Engineer: This site on caltractin, a calcium-binding protein, mixes oily side chains with charged ones and exposed backbone. A binder has to cover the oily surface without stranding polar groups away from water. Ours is a helical minibinder of 79 residues.

Target sequence: MAVCCREAFDLFDTDGSGTIDIRELKVAMRALGFEPKKEEIRKLMTDLDKDGSGVMDYEEFLSVMTSKMGERDSREEILKAFRLFDDDETGKISLKNLKRVAKELGENITDEELQEMIDEADRDGDGEVSEEEFFRIMKKTTLF

Starting binder: PPPLIWMMLLLRLLFRELIKSIDDEEEKEKLKKEFEEVRKKAPGNPSKRVLLYAKIFAQQKNPEFRYLYVRIQSFFKNQ

Predicted complex (target, then binder):
């Protein structure tokens, strides 16, 4: 989290002052993958500009982004990703699904490696990856 | 490493979604070639592939794809 926020902050701190213009908050949030609504951005800008400086430092930026990350419900996005793997709509990702995906993508991944992917994700030991188990592994990847 | 392989496959699947979102056939072919070159540059190296794929996503105008670069960087620095 902090590394992602540092890179986004640095994109907008073009003069290296250690601060960015609060009016650029919407664009900075979009760089981190947020789509803030008009009311949300206005409230955030008001809260950040209480001292009237018109700028925010990295700690303030990180605090806002950490709060928004904790409020973001990524379940829908993770379910979309799940369906890319479970294209036969069985409700689980099986070794058969992974073998088909790897073949379609032209990846030379061994059955042992595919089984290891399942074994890491499979907490209840049924040999397939449920939506909940997929949710957990996707959170480890930081993509969501 | 299993989380890395999950990421690699998902990025490949997301690439197919990106291609579907592009109307310009010349742009599509350019992106397909860039992705194929990643496979050639990093055979059998999922870490390098993931980073190279992320750089391609970082160049896209659609923010749904650009932020992947930032998040993938976080993964490697938080290991």
């Amino acid at each position: 989290m902090a590394v992602c926020c540092r890179e986004a902050f640095d994109l907008f701190d073009t003069d290296g002052s250690g601060t960015i213009d609060i009016r650029e908050l919407k664009v900075a949030m979009r760089a981190l993958g947020f789509e803030p609504k008009k009311e949300e951005i206005r409230k955030l800008m008001t809260d950040l500009d209480k001292d009237g400086s018109g700028v925010m430092d990295y700690e303030e930026f990180l605090s806002v982004m950490t709060s928004k990350m904790g409020e973001r419900d990524s379940r829908e996005e993770i379910l979309k990703a799940f369906r890319l793997f479970d294209d036969d709509e069985t409700g689980k990702i099986s070794l058969k699904n992974l073998k088909r995906v790897a073949k379609e993508l032209g990846e030379n991944i061994t059955d042992e490696e595919l089984q290891e992917m399942i074994d890491e994700a499979d907490r209840d030991g049924d040999g397939e990856v449920s939506e909940e188990e997929f949710f957990r592994i996707m959170k480890k990847t930081t993509l969501f | 490493p299993p989380p890395l392989i999950w990421m690699m496959l998902l990025l490949r699947l997301l690439f197919r979604e990106l291609i579907k979102s592009i109307d310009d056939e010349e742009e599509k072919e350019k992106l397909k070639k860039e992705f194929e070159e990643v496979r050639k540059k990093a055979p059998g190296n999922p870490s390098k592939r993931v980073l190279l794929y992320a750089k391609i996503f970082a160049q896209q105008k659609n923010p749904e794809f650009r932020y992947l670069y930032v998040r993938i960087q976080s993964f490697f620095k938080n290991q």

Analyst: None of these binders has been made or tested, so every structure and outcome is computed.

Engineer: What is your verdict on Trp6Asp, in the binder's first helix?

Analyst: Very unfavourable; predicted binding falls steeply. Trp6 sits in a pocket lined by target Phe85, Ile93, Leu98, Met117, Phe134, Ile137 and Met138, and hydrogen-bonds to that Met117's backbone. The mutant cannot be placed reliably on the target, presumably because a small, charged aspartate is ill suited to a large, oily cavity.

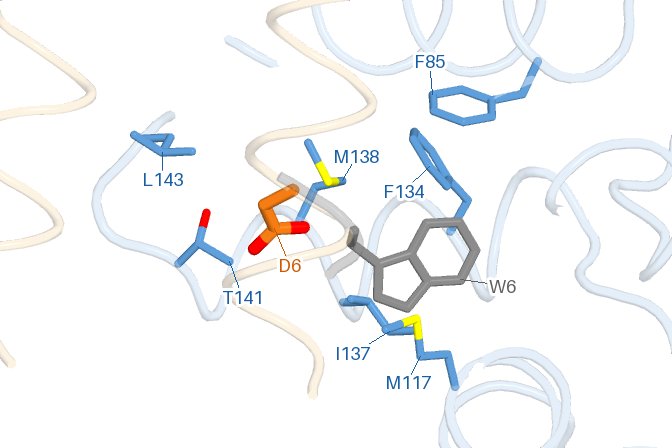
Trp6Asp, with the old side chain gray, the new one orange, and target residues including Phe85, Met117 and Phe134 blue. The close-ups each come from a single predicted structure, whose polar contacts are dashed; a bond that most other predictions lack is treated as absent in the text.

Engineer: How does Leu68Met, in the fourth helix, look for binding?

Analyst: Promising: modelled binding improves. Leucine only grazes target Leu143, while the longer, more flexible methionine settles against it. Binder Glu64 also gains a salt bridge to target Arg72, so the benefit may extend beyond local packing. This mutant becomes the running best.

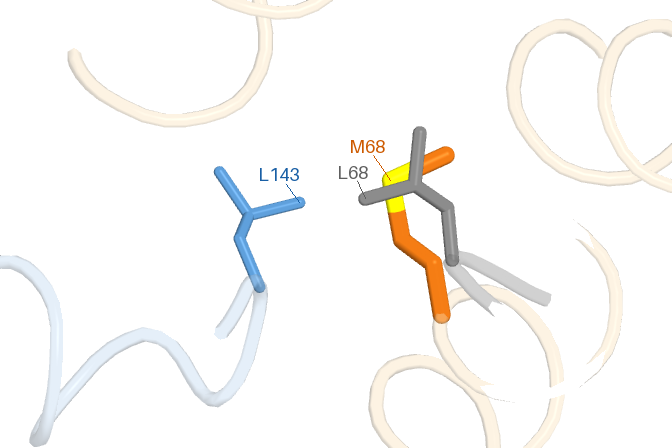
Leu68Met beside target Leu143, with the old binder laid onto the new pose.

Engineer: What happens when the binder carries Glu17Leu in the first helix and Arg71Thr in the fourth?

Analyst: Binding is expected to deteriorate sharply, so neither is kept. Position 17 touches target Leu84 either way. Arg71 lies against target Met69, Thr142 and Phe144 and hydrogen-bonds to the backbone of Thr142 and Leu143, whereas threonine merely touches Thr142. That loss is the likelier cause, though the pair cannot establish it.

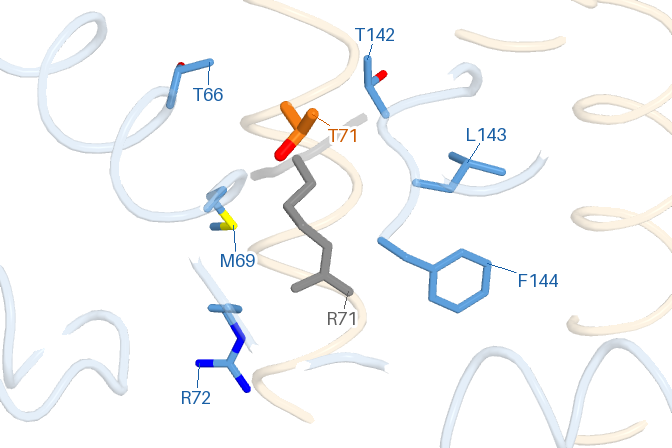
Arg71Thr among target Met69, Arg72, Thr142, Leu143 and Phe144.

Engineer: Does Phe75Tyr, in the fourth helix, bind less or more avidly than the running best?

Analyst: About equally, by prediction. Both rings rest on target Thr141 and Thr142. Tyrosine also reaches target Lys140, to no evident advantage, so phenylalanine stays.

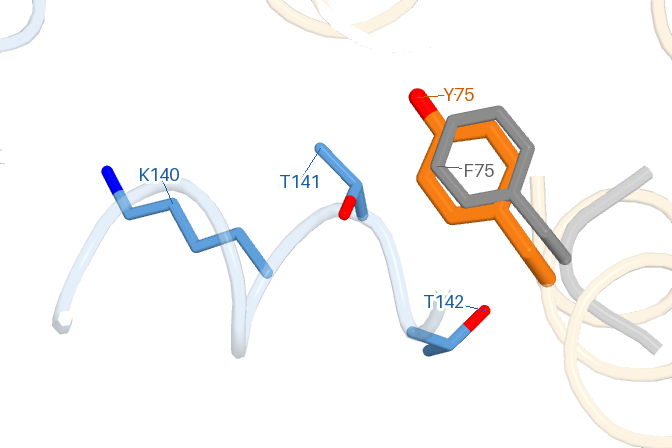
Phe75Tyr beside target Lys140, Thr141 and Thr142.

Engineer: What verdict would you give Gln73Trp, in the same helix?

Analyst: Unfavourable; computed binding goes down. Glutamine only skims target Cys5 and Tyr58. Tryptophan reaches target Met1 and Val3, while binder Arg66 loses target Ala2. The tip of a chain may offer too little shelter for so large a ring.

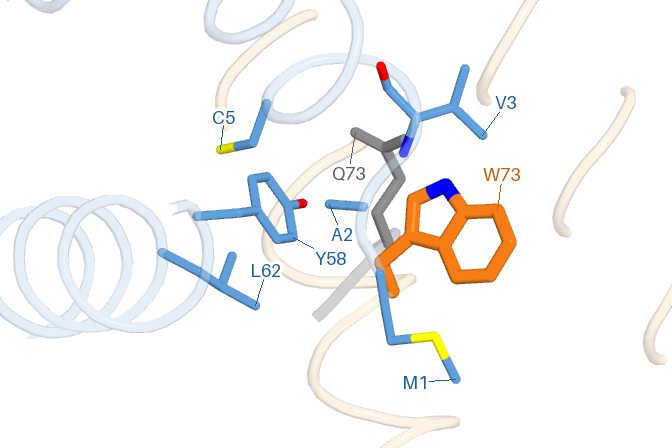
Gln73Trp with target Met1, Val3, Cys5 and Tyr58.

Engineer: How do Pro2Tyr and Trp6Met look together, early in the first helix?

Analyst: Very poor; predicted binding deteriorates greatly. Tyrosine keeps proline's contacts with target Met117 and Glu120, trading Glu116 for Ile137. Methionine reaches only target Phe85 and Met117, giving up the rest of the pocket and the backbone hydrogen bond. An underfilled pocket would fit the Trp6Asp result too, although the tyrosine may contribute.

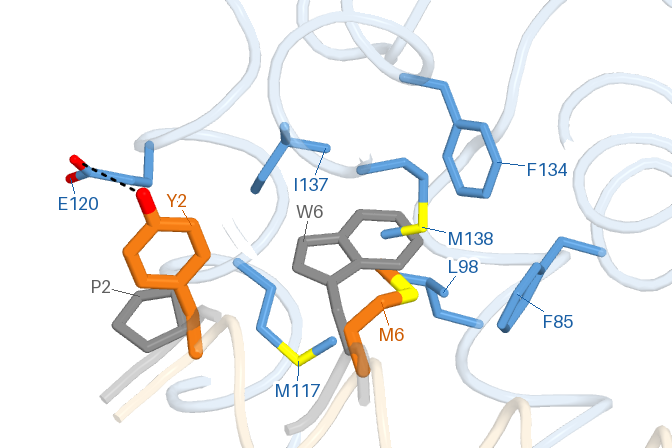
Trp6Met and Pro2Tyr with target Phe85, Met117, Glu120 and Ile137.

Engineer: What happens to binding with Arg12Leu, further along that helix?

Analyst: It is predicted to improve. Arginine forms a salt bridge with target Glu107 and a hydrogen bond to the backbone of Leu105. Leucine gives up those bonds but still lies against both residues, and binder Arg39 takes over bonding to that backbone. Leucine may cover this patch at a lower cost in shedding water. It joins Met68 in the running best.

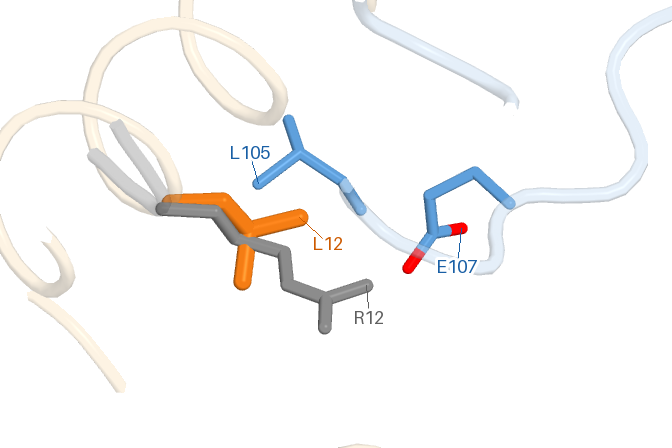
Arg12Leu beside target Leu105 and Glu107.

Engineer: With Pro3Glu and Leu10Val, both in the first helix, is binding less or more avid?

Analyst: More avid, as modelled. Glutamate stays against target Glu120, as proline does, and adds a salt bridge to target Lys140 that may offset the repulsion between the acids. Valine retains target Phe85, Leu143 and Phe144 while exchanging Ala81 for Met138. Either substitution could be responsible, and both are carried forward.

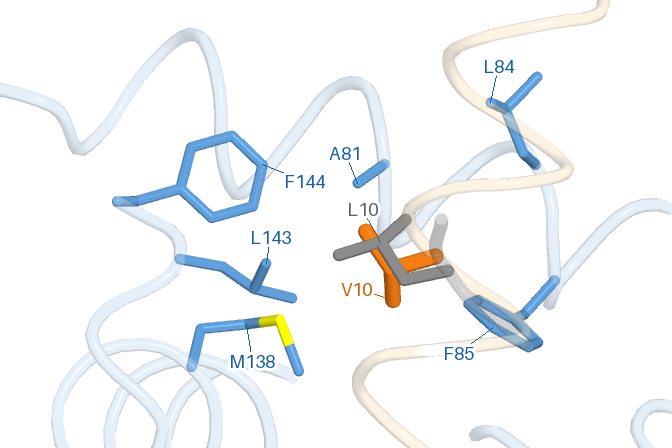
Leu10Val among target Ala81, Phe85, Met138, Leu143 and Phe144.

Engineer: Your verdict on nearby Leu13Phe?

Analyst: Unfavourable; expected binding drops. Both side chains meet target Leu84, Phe85, Val101 and Leu105, so the ring finds no new partner. Other contacts shift, with binder Ile5 losing target Ile109, which suggests that the extra bulk nudges the helix.

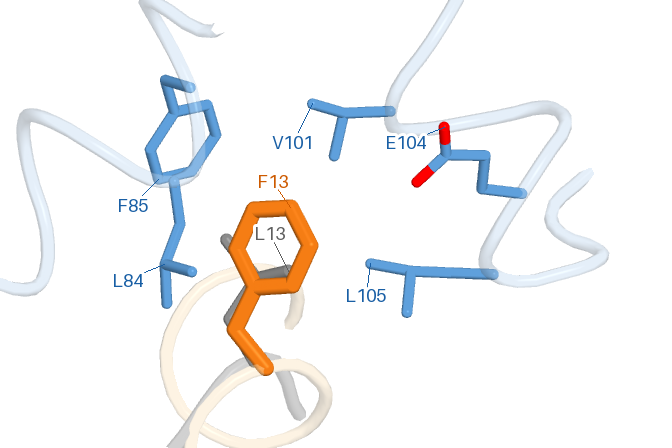
Leu13Phe among target Leu84, Phe85, Val101 and Leu105.

Engineer: How does Arg71Lys look?

Analyst: Poor; computed binding weakens. Lysine keeps the charge and still contacts target Met69, Thr142 and Phe144. However, its side chain bonds to the backbone of target Phe144, where arginine's engages Thr142 and Leu143. Arginine's broad, flat tip seems the better match for this end of the target.

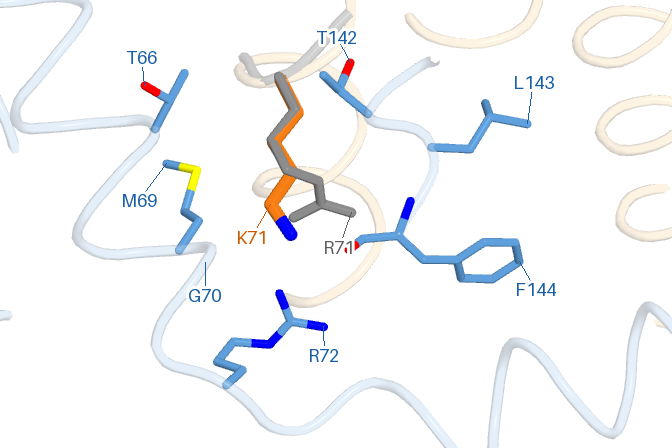
Arg71Lys with target Met69, Thr142, Leu143 and Phe144.

Engineer: What happens when the binder carries Glu17Gly?

Analyst: Predicted binding stays about level, and the substitution is not adopted. Glycine gives up the contact with target Leu84, which apparently matters little. That strengthens the suspicion that Arg71Thr drives the loss when paired with Glu17Leu.

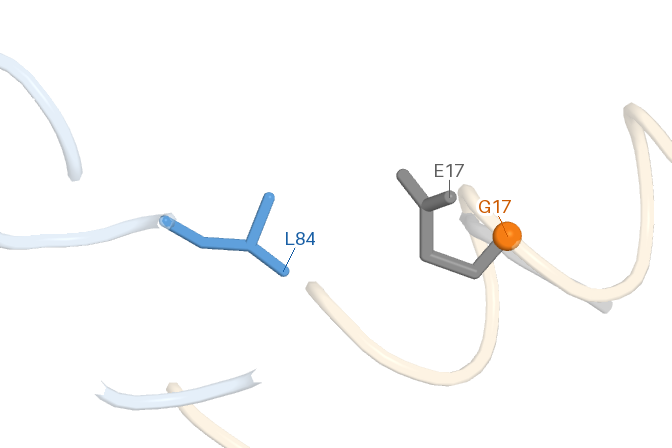
Glu17Gly beside target Leu84.

Engineer: Does a mutant with Ser47Lys in the third helix and Val70Ala in the fourth bind less or more avidly?

Analyst: Far less avidly, by prediction. Valine nestles against target Cys5 and Met69, while alanine holds no lasting contact. Neither serine nor lysine at 47 engages the target steadily. Lost hydrophobic packing is the simpler explanation, but an indirect effect of the lysine remains possible.

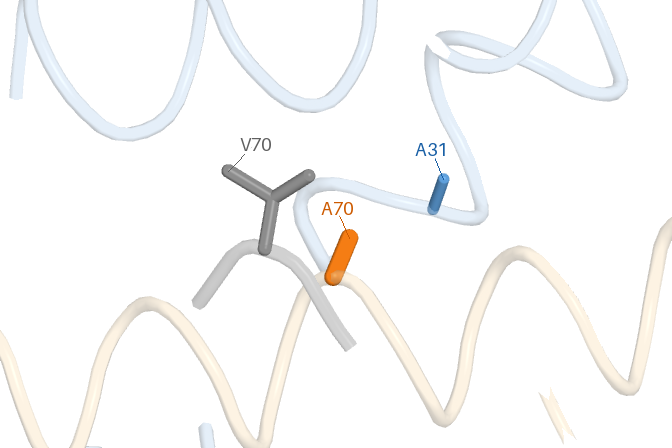
Val70Ala with target Ala31, the old binder laid onto the new pose.

Engineer: What is the verdict on Tyr67Phe, in the fourth helix?

Analyst: Neutral; modelled binding is essentially flat. Either ring leans on target Phe34 and Met69, so the hydroxyl appears dispensable. Binder Ser74 loses its hydrogen bond to target Thr66 without obvious cost. Tyrosine stays.

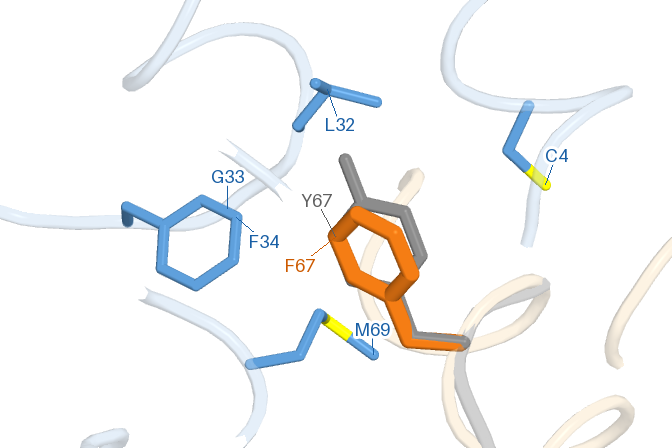
Tyr67Phe near target Phe34 and Met69, with the old binder laid onto the new pose.

Engineer: How does Arg39Lys, in the second helix, look?

Analyst: Unremarkable, with predicted binding about unchanged. Lysine loses the hydrogen bond to the backbone of target Leu105 but preserves that to Gly106, along with the salt bridge to Glu107. Either positive side chain seems adequate, and the running best keeps arginine.

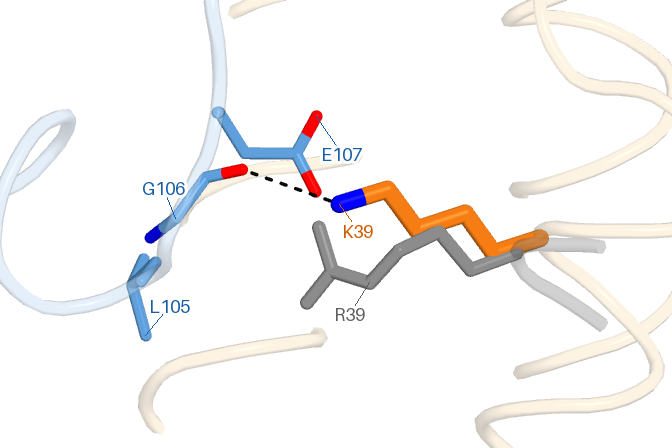
Arg39Lys beside target Leu105, Gly106 and Glu107.

Engineer: What happens to binding with Arg71His?

Analyst: It is expected to deteriorate severely. Histidine still touches target Thr142 and bonds to it through its own backbone, but arginine's side-chain hydrogen bonds disappear, as does the packing against target Met69 and Phe144. Reach probably matters here, since the long lysine costs less than histidine or the mutant containing threonine.

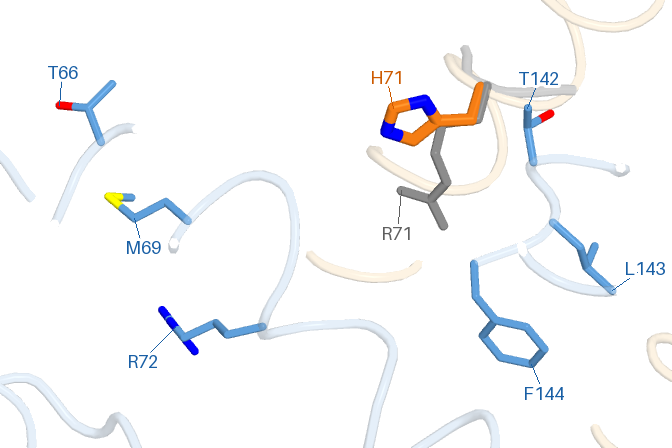
Arg71His with target Met69, Thr142, Leu143 and Phe144.

Engineer: Does Met7Ile, in the first helix, bind less or more avidly than the running best?

Analyst: Less avidly, as computed. Methionine spans target Thr141 and Leu143, while isoleucine touches only Thr141. The shorter, branched side chain apparently cannot bridge them.

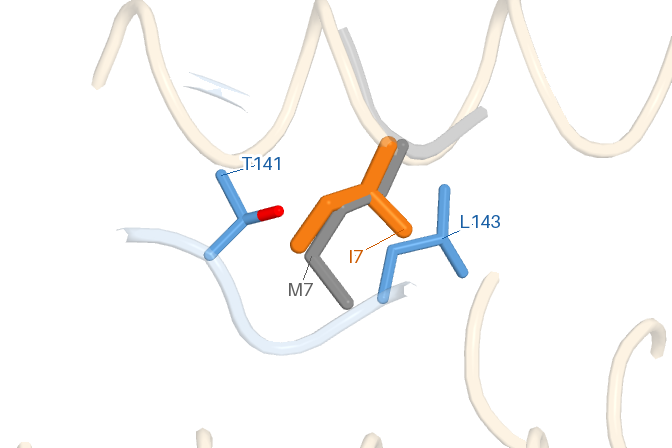
Met7Ile beside target Thr141 and Leu143.

Engineer: What verdict would you give Met7Phe together with Arg49Lys, a third-helix substitution?

Analyst: Very unfavourable; predicted binding falls a long way. Phenylalanine keeps target Leu143 but loses Thr141, and binder Leu11 and Met68 both lose their hold on that Leu143. Lysine preserves arginine's salt bridge to target Glu107. I suspect the rigid ring disturbs its neighbours, though the two effects are not separated.

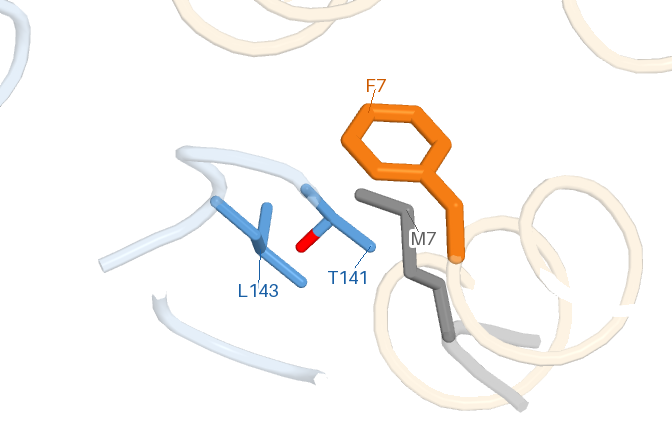
Met7Phe beside target Thr141 and Leu143.

Engineer: Which design is best overall?

Analyst: The one carrying Pro3Glu, Leu10Val, Arg12Leu and Leu68Met. It is predicted to bind far better than the starting binder, and its interface is modelled with confidence.

Final binder: PPELIWMMLVLLLLFRELIKSIDDEEEKEKLKKEFEEVRKKAPGNPSKRVLLYAKIFAQQKNPEFRYMYVRIQSFFKNQ

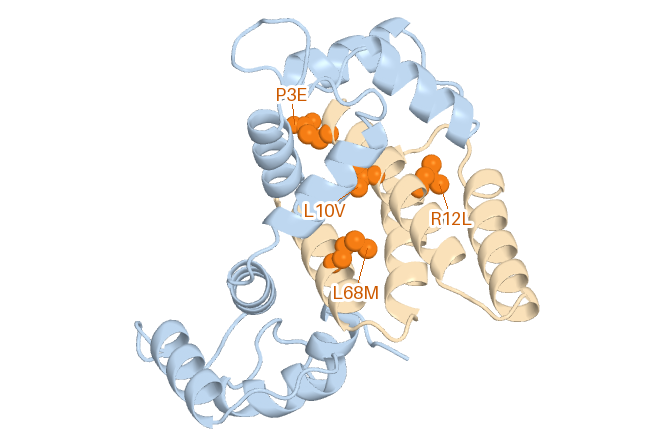
The final complex, with the target pale blue, the binder pale orange, and side chains that differ from the start as orange spheres.

Engineer: So what does this target want from a binder?

Analyst: The predictions favour a hydrophobic face on the first helix. Binder Trp6 fills the large pocket and bonds to backbone, flexible Met7 spans target Thr141 and Leu143, and leucines at 12 and 13 cover target Leu105. Binder Glu3 and Val10 are favoured as a pair.

On the fourth helix, they favour methionine at 68 against target Leu143, probably valine over alanine at 70, and arginine at 71 to reach the backbone at the target's end. Positive side chains at binder positions 39 and 49 pair with target Glu107. There is latitude at binder position 17, between arginine and lysine at 39, and between phenylalanine and tyrosine at 67 and 75.

The predictions argue against shrinking binder Trp6 or Arg71, replacing Met7 with a branched or possibly an aromatic side chain, and introducing bulky rings at 13 or 73.